This site asks an antibody to pair with a strand surface of mixed charge, where arginines and a lysine lie near aspartates, and to fit the loops beside it. Burying such groups costs them their water, so they need polar partners in return. The target is an FAD-binding FR-type domain-containing protein from Flexivirga, possibly just one domain of it.

Target sequence: MTADAQTTLSVTVEPQGLLSRLGAQPVVRVDSREHPARWGEPVTLAVQPGDHRAKAFYRYRGSKREIAPAGRTIAVGAGEHVRLVARVDGDDGAPTLRRV

Starting antibody Fv: VH: QVQLQQSDAELVKPGASVKISCKASGYTFDYGLMHWVKQKPEQGLEWIGYIDMDFGFIKYNEKFKGKATLTADKSSSTAYMQLNSLTSEDSAVYFCKMQEPEYWGQGTTLTVSS VL: DIVMTQSQKFMSTSLGNRVSVTCKASQNVYGAVAWFQQKPGQSPKTLIYSASKRQSGVPDRFTGSGSGTDFTLTINNVQSEDLAEYFCQQYANGRYTFGGGTKLEIK

Here is the predicted structure of the unmutated complex.
Amino acid sequence: MTADAQTTLSVTVEPQGLLSRLGAQPVVRVDSREHPARWGEPVTLAVQPGDHRAKAFYRYRGSKREIAPAGRTIAVGAGEHVRLVARVDGDDGAPTLRRV
Amino acid sequence: QVQLQQSDAELVKPGASVKISCKASGYTFDYGLMHWVKQKPEQGLEWIGYIDMDFGFIKYNEKFKGKATLTADKSSSTAYMQLNSLTSEDSAVYFCKMQEPEYWGQGTTLTVSS
Amino acid sequence: DIVMTQSQKFMSTSLGNRVSVTCKASQNVYGAVAWFQQKPGQSPKTLIYSASKRQSGVPDRFTGSGSGTDFTLTINNVQSEDLAEYFCQQYANGRYTFGGGTKLEIK
Repeated sequence: MTADAQTTLSVTVEPQGLLSRLGAQPVVRVDSREHPARWGEPVTLAVQPGDHRAKAFYRYRGSKREIAPAGRTIAVGAGEHVRLVARVDGDDGAPTLRRV
Repeated sequence: QVQLQQSDAELVKPGASVKISCKASGYTFDYGLMHWVKQKPEQGLEWIGYIDMDFGFIKYNEKFKGKATLTADKSSSTAYMQLNSLTSEDSAVYFCKMQEPEYWGQGTTLTVSS
Repeated sequence: DIVMTQSQKFMSTSLGNRVSVTCKASQNVYGAVAWFQQKPGQSPKTLIYSASKRQSGVPDRFTGSGSGTDFTLTINNVQSEDLAEYFCQQYANGRYTFGGGTKLEIK
């Protein structure tokens, strides 16, 4: 009997109060689909098992420029719940996207 | 819109190496995963691996580790596949394929002949 | 590896008919299945992804169905330009395996 447990990929963009006050909007892109995000709140997606491409960045209203982008390829197994955290000013000020 | 242009057909001797290119044209912030696929008439299609054009992650089919080396040059939007220690079993048509949005290159025919 | 089997290597049909190409996975692939069309002398073209979602620009006479291990590509109202080989592919386990192909001939 095949297990149909939900397979999920979650991305949280770590809170950044200054950027939030300046109107910066975090964005999560998974497999070419953008998902609007809120600082500190996870974006949780049901995904098919397999490899997925995840990217996090922010932008200001009216701009298409992706700021502090961090991306990776991540494998998500059947029934697995994978959690990623994005930091816009991570290691040495460089943006990061890491599994937790 | 993105289009993929592959390098010309190659005729090479056994034991040599070859480097096949796949140039993406058209503007995008992300090209994403570029896959490489081998096609022989009797064996159909085989996945070789992919490279993430933007962030450099690479995954190989175990069958092709050591045979194929994938690289990319983001500044020229070009992916490369090097095939080493060529034998007649490597004679095939090789395709690059961008995953999202989906585009296929036109194919590069490799003939390994003594 | 997950084996994708297309038991029909050749199929013949007539213009206007409905034809179904089948593909069986050796284990559950959770609907992570694509179908490709390859016309003679050309590169493959994606028709269907996620088992049933049509790629942009593909005529709606092409439909995909199935789940788990059994998948079908259906071509309604077959046209002369549908002369091609059809491949299934799974991508559920981070490895990408293709079926052996089904050549469609039109009488």

H: and L: mark heavy- and light-chain residues, numbered sequentially along each chain; unprefixed residues belong to the target. All structures and outcomes here are model predictions, untested by experiment. Each design is built on and compared with the incumbent, the best so far.

## Design 1

Problem: What does H:G32W/H:E100Y/L:A92D do in CDR-H1, H3 and L3?

Solution: Predicted binding is far weaker. Originally H:G32 grazes R53, H:E100 rests against S32, and L:A92 forms a backbone hydrogen bond with G50. The variant cannot be placed reliably; added bulk or charge may be responsible.

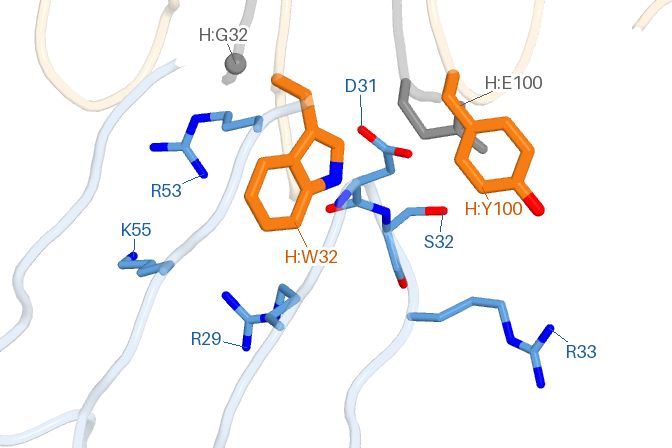
H:E100Y/H:G32W near S32 and R53, with old side chains gray, new ones orange and target residues blue. The close-ups each come from a single predicted structure, whose polar contacts are dashed; a bond that most other predictions lack is treated as absent in the text.

## Design 2

Problem: How does H:D30E, a longer acid in CDR-H1, fare?

Solution: It is predicted to bind far worse. The aspartate forms salt bridges with R29, R53 and K55, while the variant's placement is uncertain. An extra methylene may fit poorly in this version of the loop.

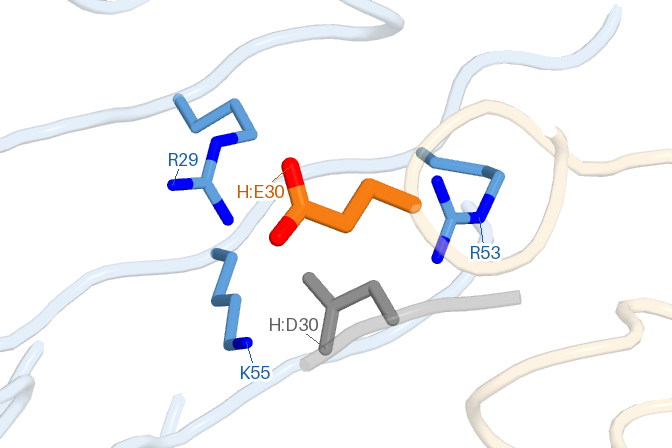
H:D30E beside R29, R53 and K55.

## Design 3

Problem: What follows from H:L33S in CDR-H1?

Solution: A much weaker binder is expected. The leucine only brushes T73, which hardly explains why the variant has no dependable pose. Its hydrophobic bulk may support the binding loops.

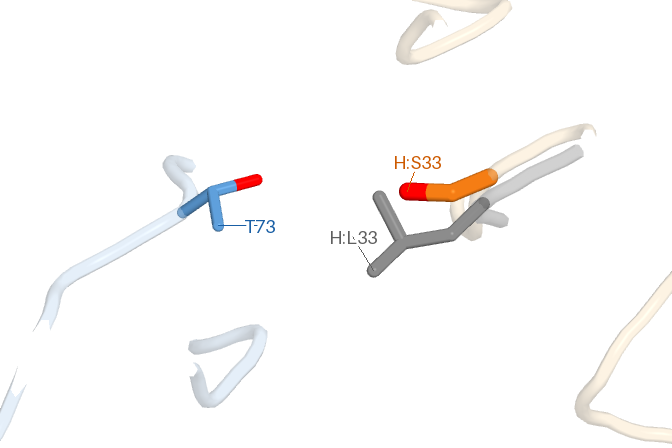
H:L33S near T73, overlaid on the earlier pose.

## Design 4

Problem: What happens with H:Y50N in CDR-H2?

Solution: Predicted binding is about unchanged, and the incumbent stays. Asparagine keeps the hydrogen bond to D51 but gives up the ring's packing against D51 and T73. The pose shifts: H:L33 and H:Q99 engage D51, L:A32 takes over from L:Y30 at P49, and H:D30 loses its K55 salt bridge. Gains and losses apparently cancel.

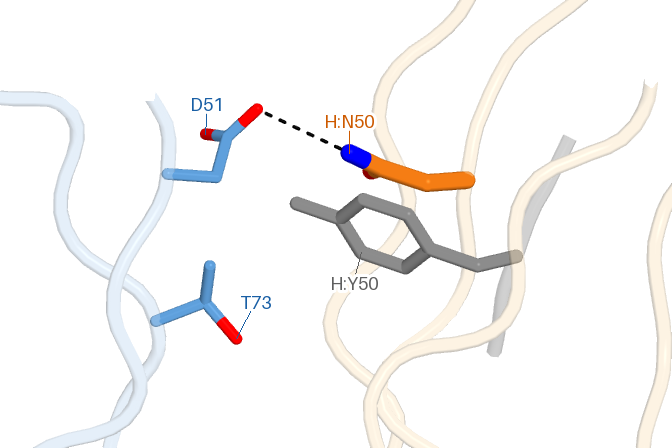
H:Y50N with D51 and T73.

## Design 5

Problem: What is the effect of L:A32V in CDR-L1?

Solution: The design is predicted to bind better and becomes the incumbent. Alanine scarcely reaches Q48 and P49, whereas valine sits against Q48, probably filling a small gap.

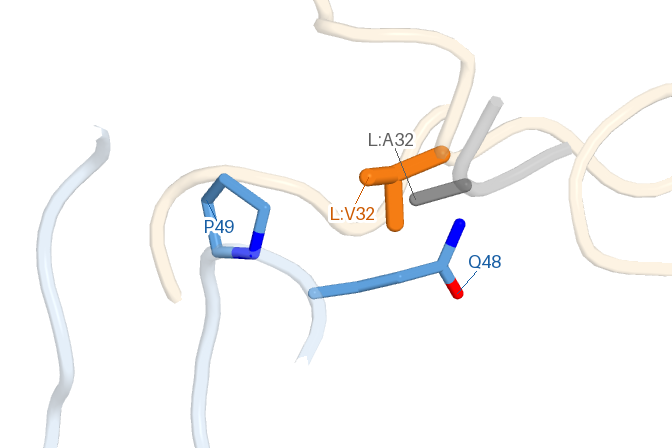
L:A32V beside Q48 and P49.

## Design 6

Problem: How does H:G32L/H:D54S/L:G94L fare across CDR-H1, H2 and L3?

Solution: Predicted binding is much weaker, with no trustworthy pose. Serine cannot reproduce the H:D54 salt bridge to R53. Leucines may also crowd the places where H:G32 skims R53 and L:G94 skims G50 and D51.

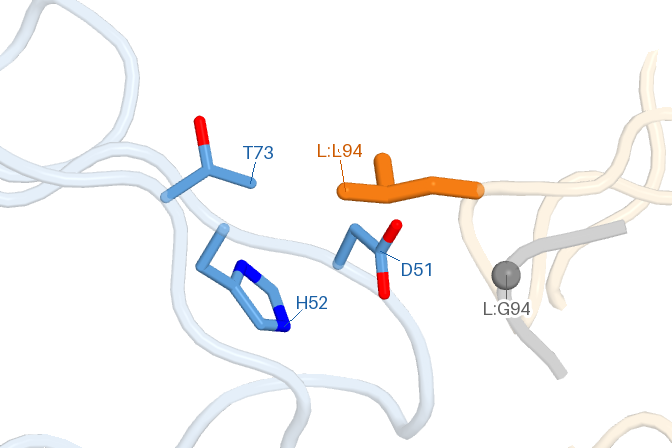
L:G94L near D51, H52 and T73, overlaid on the earlier pose.

## Design 7

Problem: What comes of H:F29G/H:L33F/L:R95L in CDR-H1 and L3?

Solution: It is superior by the score, and all three replacements carry forward. Where H:L33 lay against R53, phenylalanine spans D51, R53 and T73. That broader coverage plausibly helps, though it is not tested alone. H:G29 gives up contact with R29, and neither residue at L:95 steadily touches the target. H:F55 loses K55 and H:F57 loses R72.

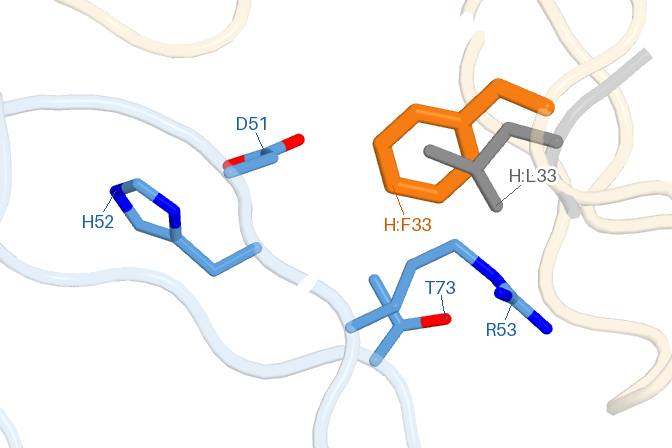
H:L33F among D51, H52, R53 and T73.

## Design 8

Problem: What does H:D30E/L:G31K/L:S52T do in CDR-H1, L1 and L2?

Solution: It is predicted to bind far worse. Glutamate retains the salt bridges to R29, R53 and K55, and remains near the like-charged E66. L:K31 just reaches Q48, and position L:52 stays off the target. These contacts leave the drop unexplained.

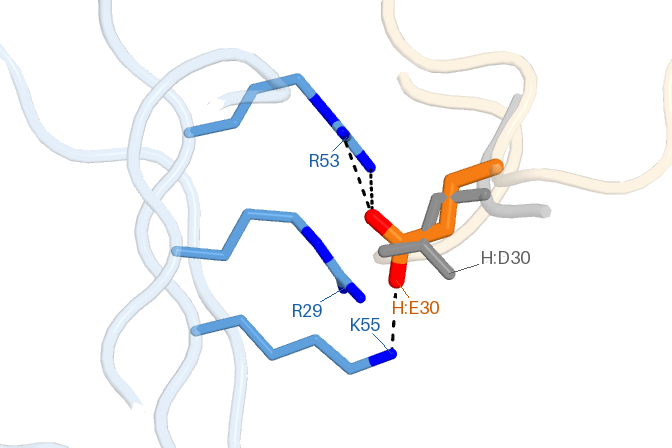
H:D30E with R29, R53 and K55.

## Design 9

Problem: How does H:G32V/H:F55T/L:S50N perform in CDR-H1, H2 and L2?

Solution: It is far inferior by the score, and its pose is unreliable. Threonine probably cannot cover R53, G71 and R72 as H:F55 does. The design also enlarges H:G32 beside R53 and alters L:S50, which hydrogen-bonds to Q48, so the cause is unresolved.

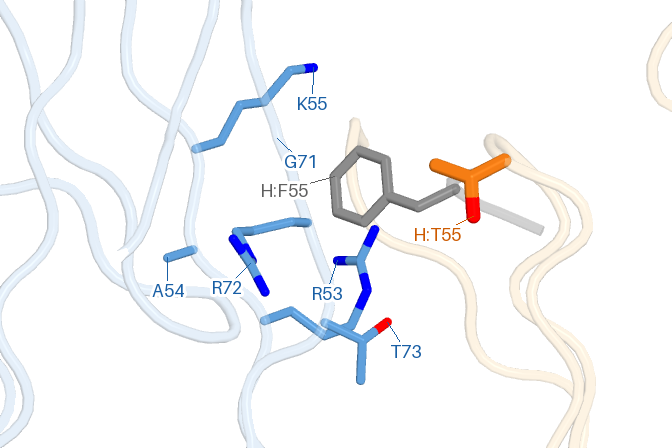
H:F55T near R53, G71 and R72, overlaid on the earlier pose.

## Design 10

Problem: What results from H:D30E/H:M53A/H:F57A in CDR-H1 and H2?

Solution: Predicted binding is stronger, making this the incumbent. H:E30 keeps the R53 and K55 salt bridges, loses R29, and is clear of E66. H:A57 touches T73 as phenylalanine did; position H:53 has no steady contact before or after. H:F33 gains H52 and H:F55 regains K55, while H:D52 trades its T73 hydrogen bond and R53 packing for packing against T73.

The smaller side chains may let the loops settle differently. Given designs 2 and 8, glutamate's value appears to depend on its surroundings.

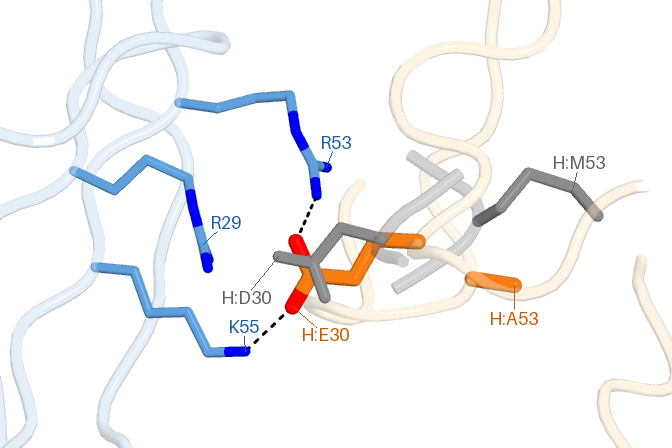
H:D30E/H:M53A with R29, R53 and K55.

## Design 11

Problem: What happens with H:D52N/H:F55Y/L:Y30V in CDR-H2 and L1?

Solution: A far weaker binder is expected, and its placement is doubtful. Asparagine lacks the charge for the H:D52 salt bridge to R53. Tyrosine adds a hydroxyl to the ring lying over R53, K55, G71 and R72, and valine may fall short of P49 and A78, which L:Y30 covers.

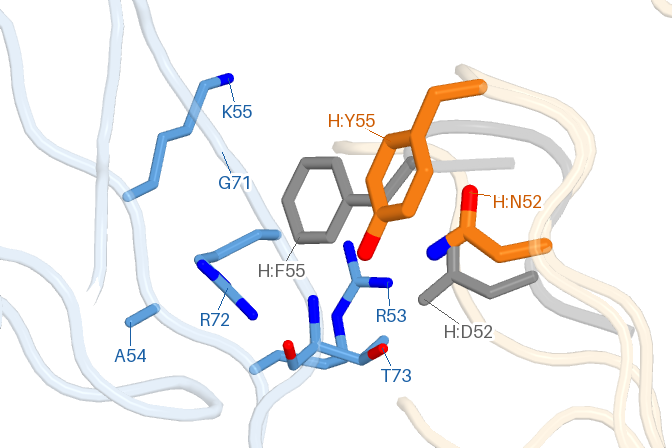
H:F55Y/H:D52N near R53, K55 and T73, overlaid on the earlier pose.

## Design 12

Problem: How does H:E30L/H:D52Q/L:Y96N fare in CDR-H1, H2 and L3?

Solution: It is predicted to bind much worse, with no credible pose. Both replaced acids pair with R53, and H:E30 also with K55, so lost charge complementarity is a likely cause. L:Y96 only grazes D51 in the incumbent.

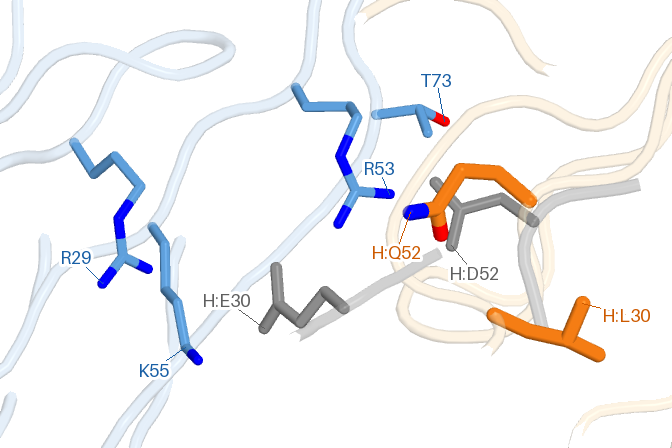
H:E30L/H:D52Q near R53, K55 and T73, overlaid on the earlier pose.

## Design 13

Problem: What does H:F55L/H:E100N/L:G31P do in CDR-H2, H3 and L1?

Solution: Predicted binding is far weaker, and the pose is uncertain. Leucine lacks the flat face H:F55 presents to the strands, asparagine may miss H:E100's hydrogen bond to S32, and proline could constrain the loop near Q48. Their effects cannot be separated.

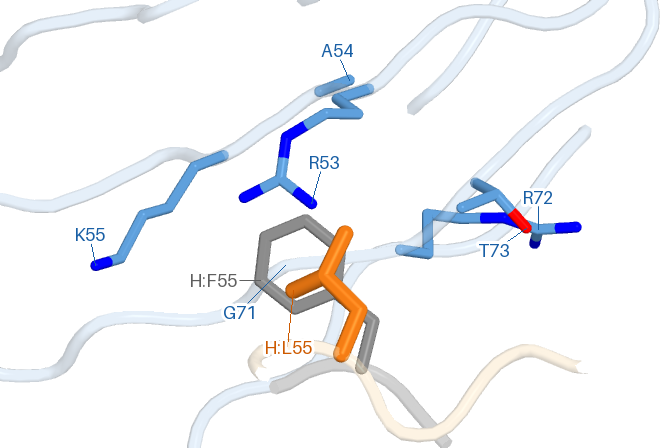
H:F55L near R53, K55, G71 and R72.

## Design 14

Problem: What follows from H:Y50F/H:K59R/L:Y96D in CDR-H2 and L3?

Solution: The design is much inferior by the score. H:F50 still lies against D51 but cannot hydrogen-bond to it, while H:R59 preserves the salt bridge. L:D96 loses the faint D51 contact and may be repelled by that acid. Elsewhere, the L:A92 bond to G50 and H:F55 contact with K55 disappear, and H:E100 approaches the like-charged D31.

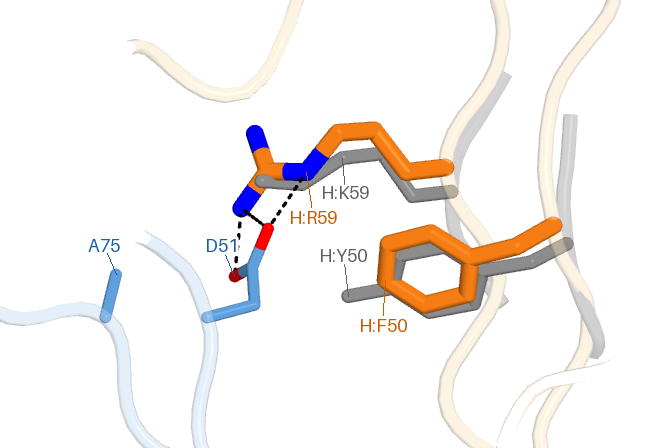
H:K59R/H:Y50F with D51 and A75.

## Design 15

Problem: How does H:K59R/L:G31I/L:G94H perform in CDR-H2, L1 and L3?

Solution: It is expected to be a much weaker binder. Arginine maintains the D51 salt bridge, L:I31 meets M1 and T2 rather than Q48, and L:H94 merely skims D51. H:F55 gains T73, but H:F33 loses H52 and L:S50 loses its Q48 hydrogen bond. Bulk at the former glycines may disturb the fit.

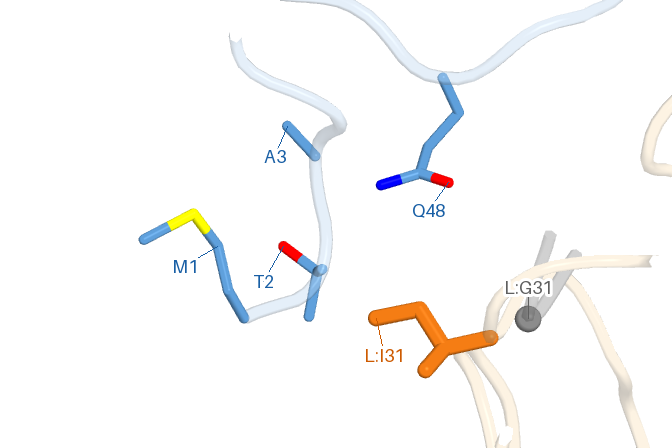
L:G31I with M1, T2 and Q48.

## Design 16

Problem: What comes of H:F33E/H:F55Y/H:K59R in CDR-H1 and H2?

Solution: Predicted binding is far weaker, without a dependable pose. Glutamate replaces the ring covering D51, H52, R53 and T73, possibly setting acid against acid at D51. The added hydroxyl at H:55 and the bulkier partner for D51 at H:59 could also contribute.

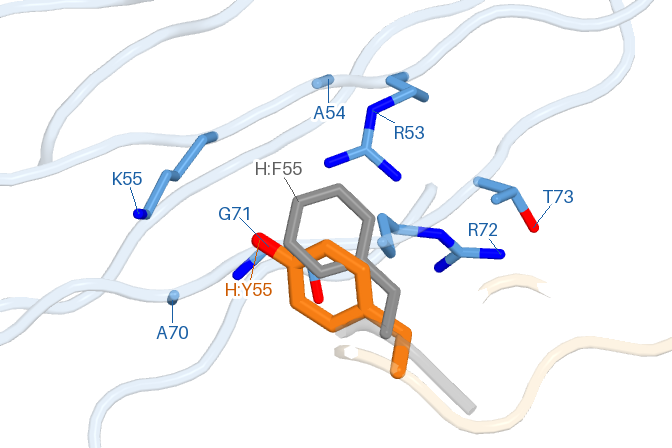
H:F55Y near R53, K55, G71 and R72, overlaid on the earlier pose.

## Design 17

Problem: What is the effect of L:S50L/L:A51Y/L:Y96L in CDR-L2 and L3?

Solution: It is predicted to bind worse. L:L50 exchanges serine's hydrogen bond to Q48 for nonpolar contact, perhaps a poor trade beside an amide. L:Y51, like the alanine, has no steady target contact, and L:L96 loses the light touch on D51.

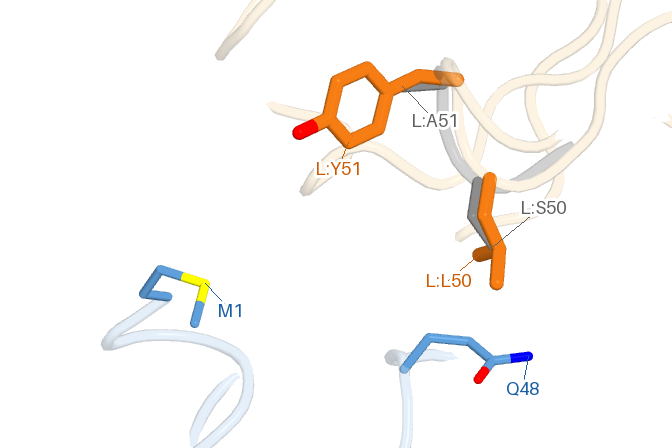
L:S50L/L:A51Y with M1 and Q48.

## What the target wants

Design 10 is the overall best, carrying H:F29G/H:D30E/H:L33F/H:M53A/H:F57A/L:A32V/L:R95L. It is predicted to bind far better than the start, with a confidently modelled interface.

Final sequence: VH: QVQLQQSDAELVKPGASVKISCKASGYTGEYGFMHWVKQKPEQGLEWIGYIDADFGAIKYNEKFKGKATLTADKSSSTAYMQLNSLTSEDSAVYFCKMQEPEYWGQGTTLTVSS VL: DIVMTQSQKFMSTSLGNRVSVTCKASQNVYGVVAWFQQKPGQSPKTLIYSASKRQSGVPDRFTGSGSGTDFTLTINNVQSEDLAEYFCQQYANGLYTFGGGTKLEIK

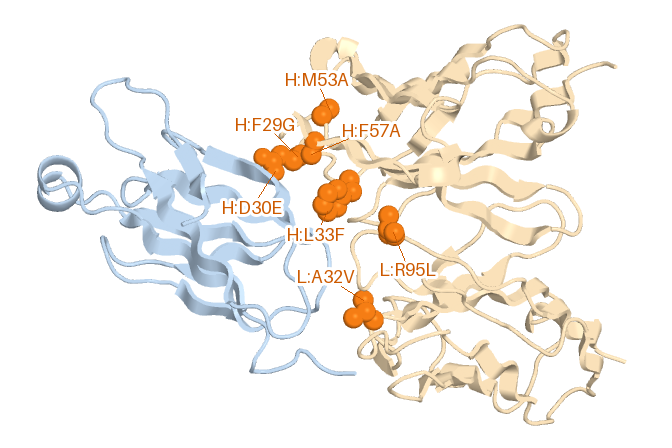
The final complex, with the target pale blue, the binder pale orange and side chains changed from the start as orange spheres.

The predictions favor acids facing the basic patch, at H:30 for R53 and K55 and at H:52 for R53, with phenylalanines at H:33 and H:55 covering the neighboring strands. Alanine suffices at H:57 beside T73. D51 is served by lysine at H:59 and a hydrogen-bond donor at H:50.

In the target's loops, they favor valine at L:32 and serine at L:50 for Q48, tyrosine at L:30 over P49 and A78, the L:A92 backbone bond to G50, and H:E100 hydrogen-bonded to S32.

They disfavor serine at H:33, and glutamate at H:30 in the starting context. Designs that enlarge the glycines at H:32, L:31 or L:94, neutralize the acids facing R53, replace H:F55 or introduce H:K59R also fare poorly. Those replacements always come in combinations, so each warning is tentative.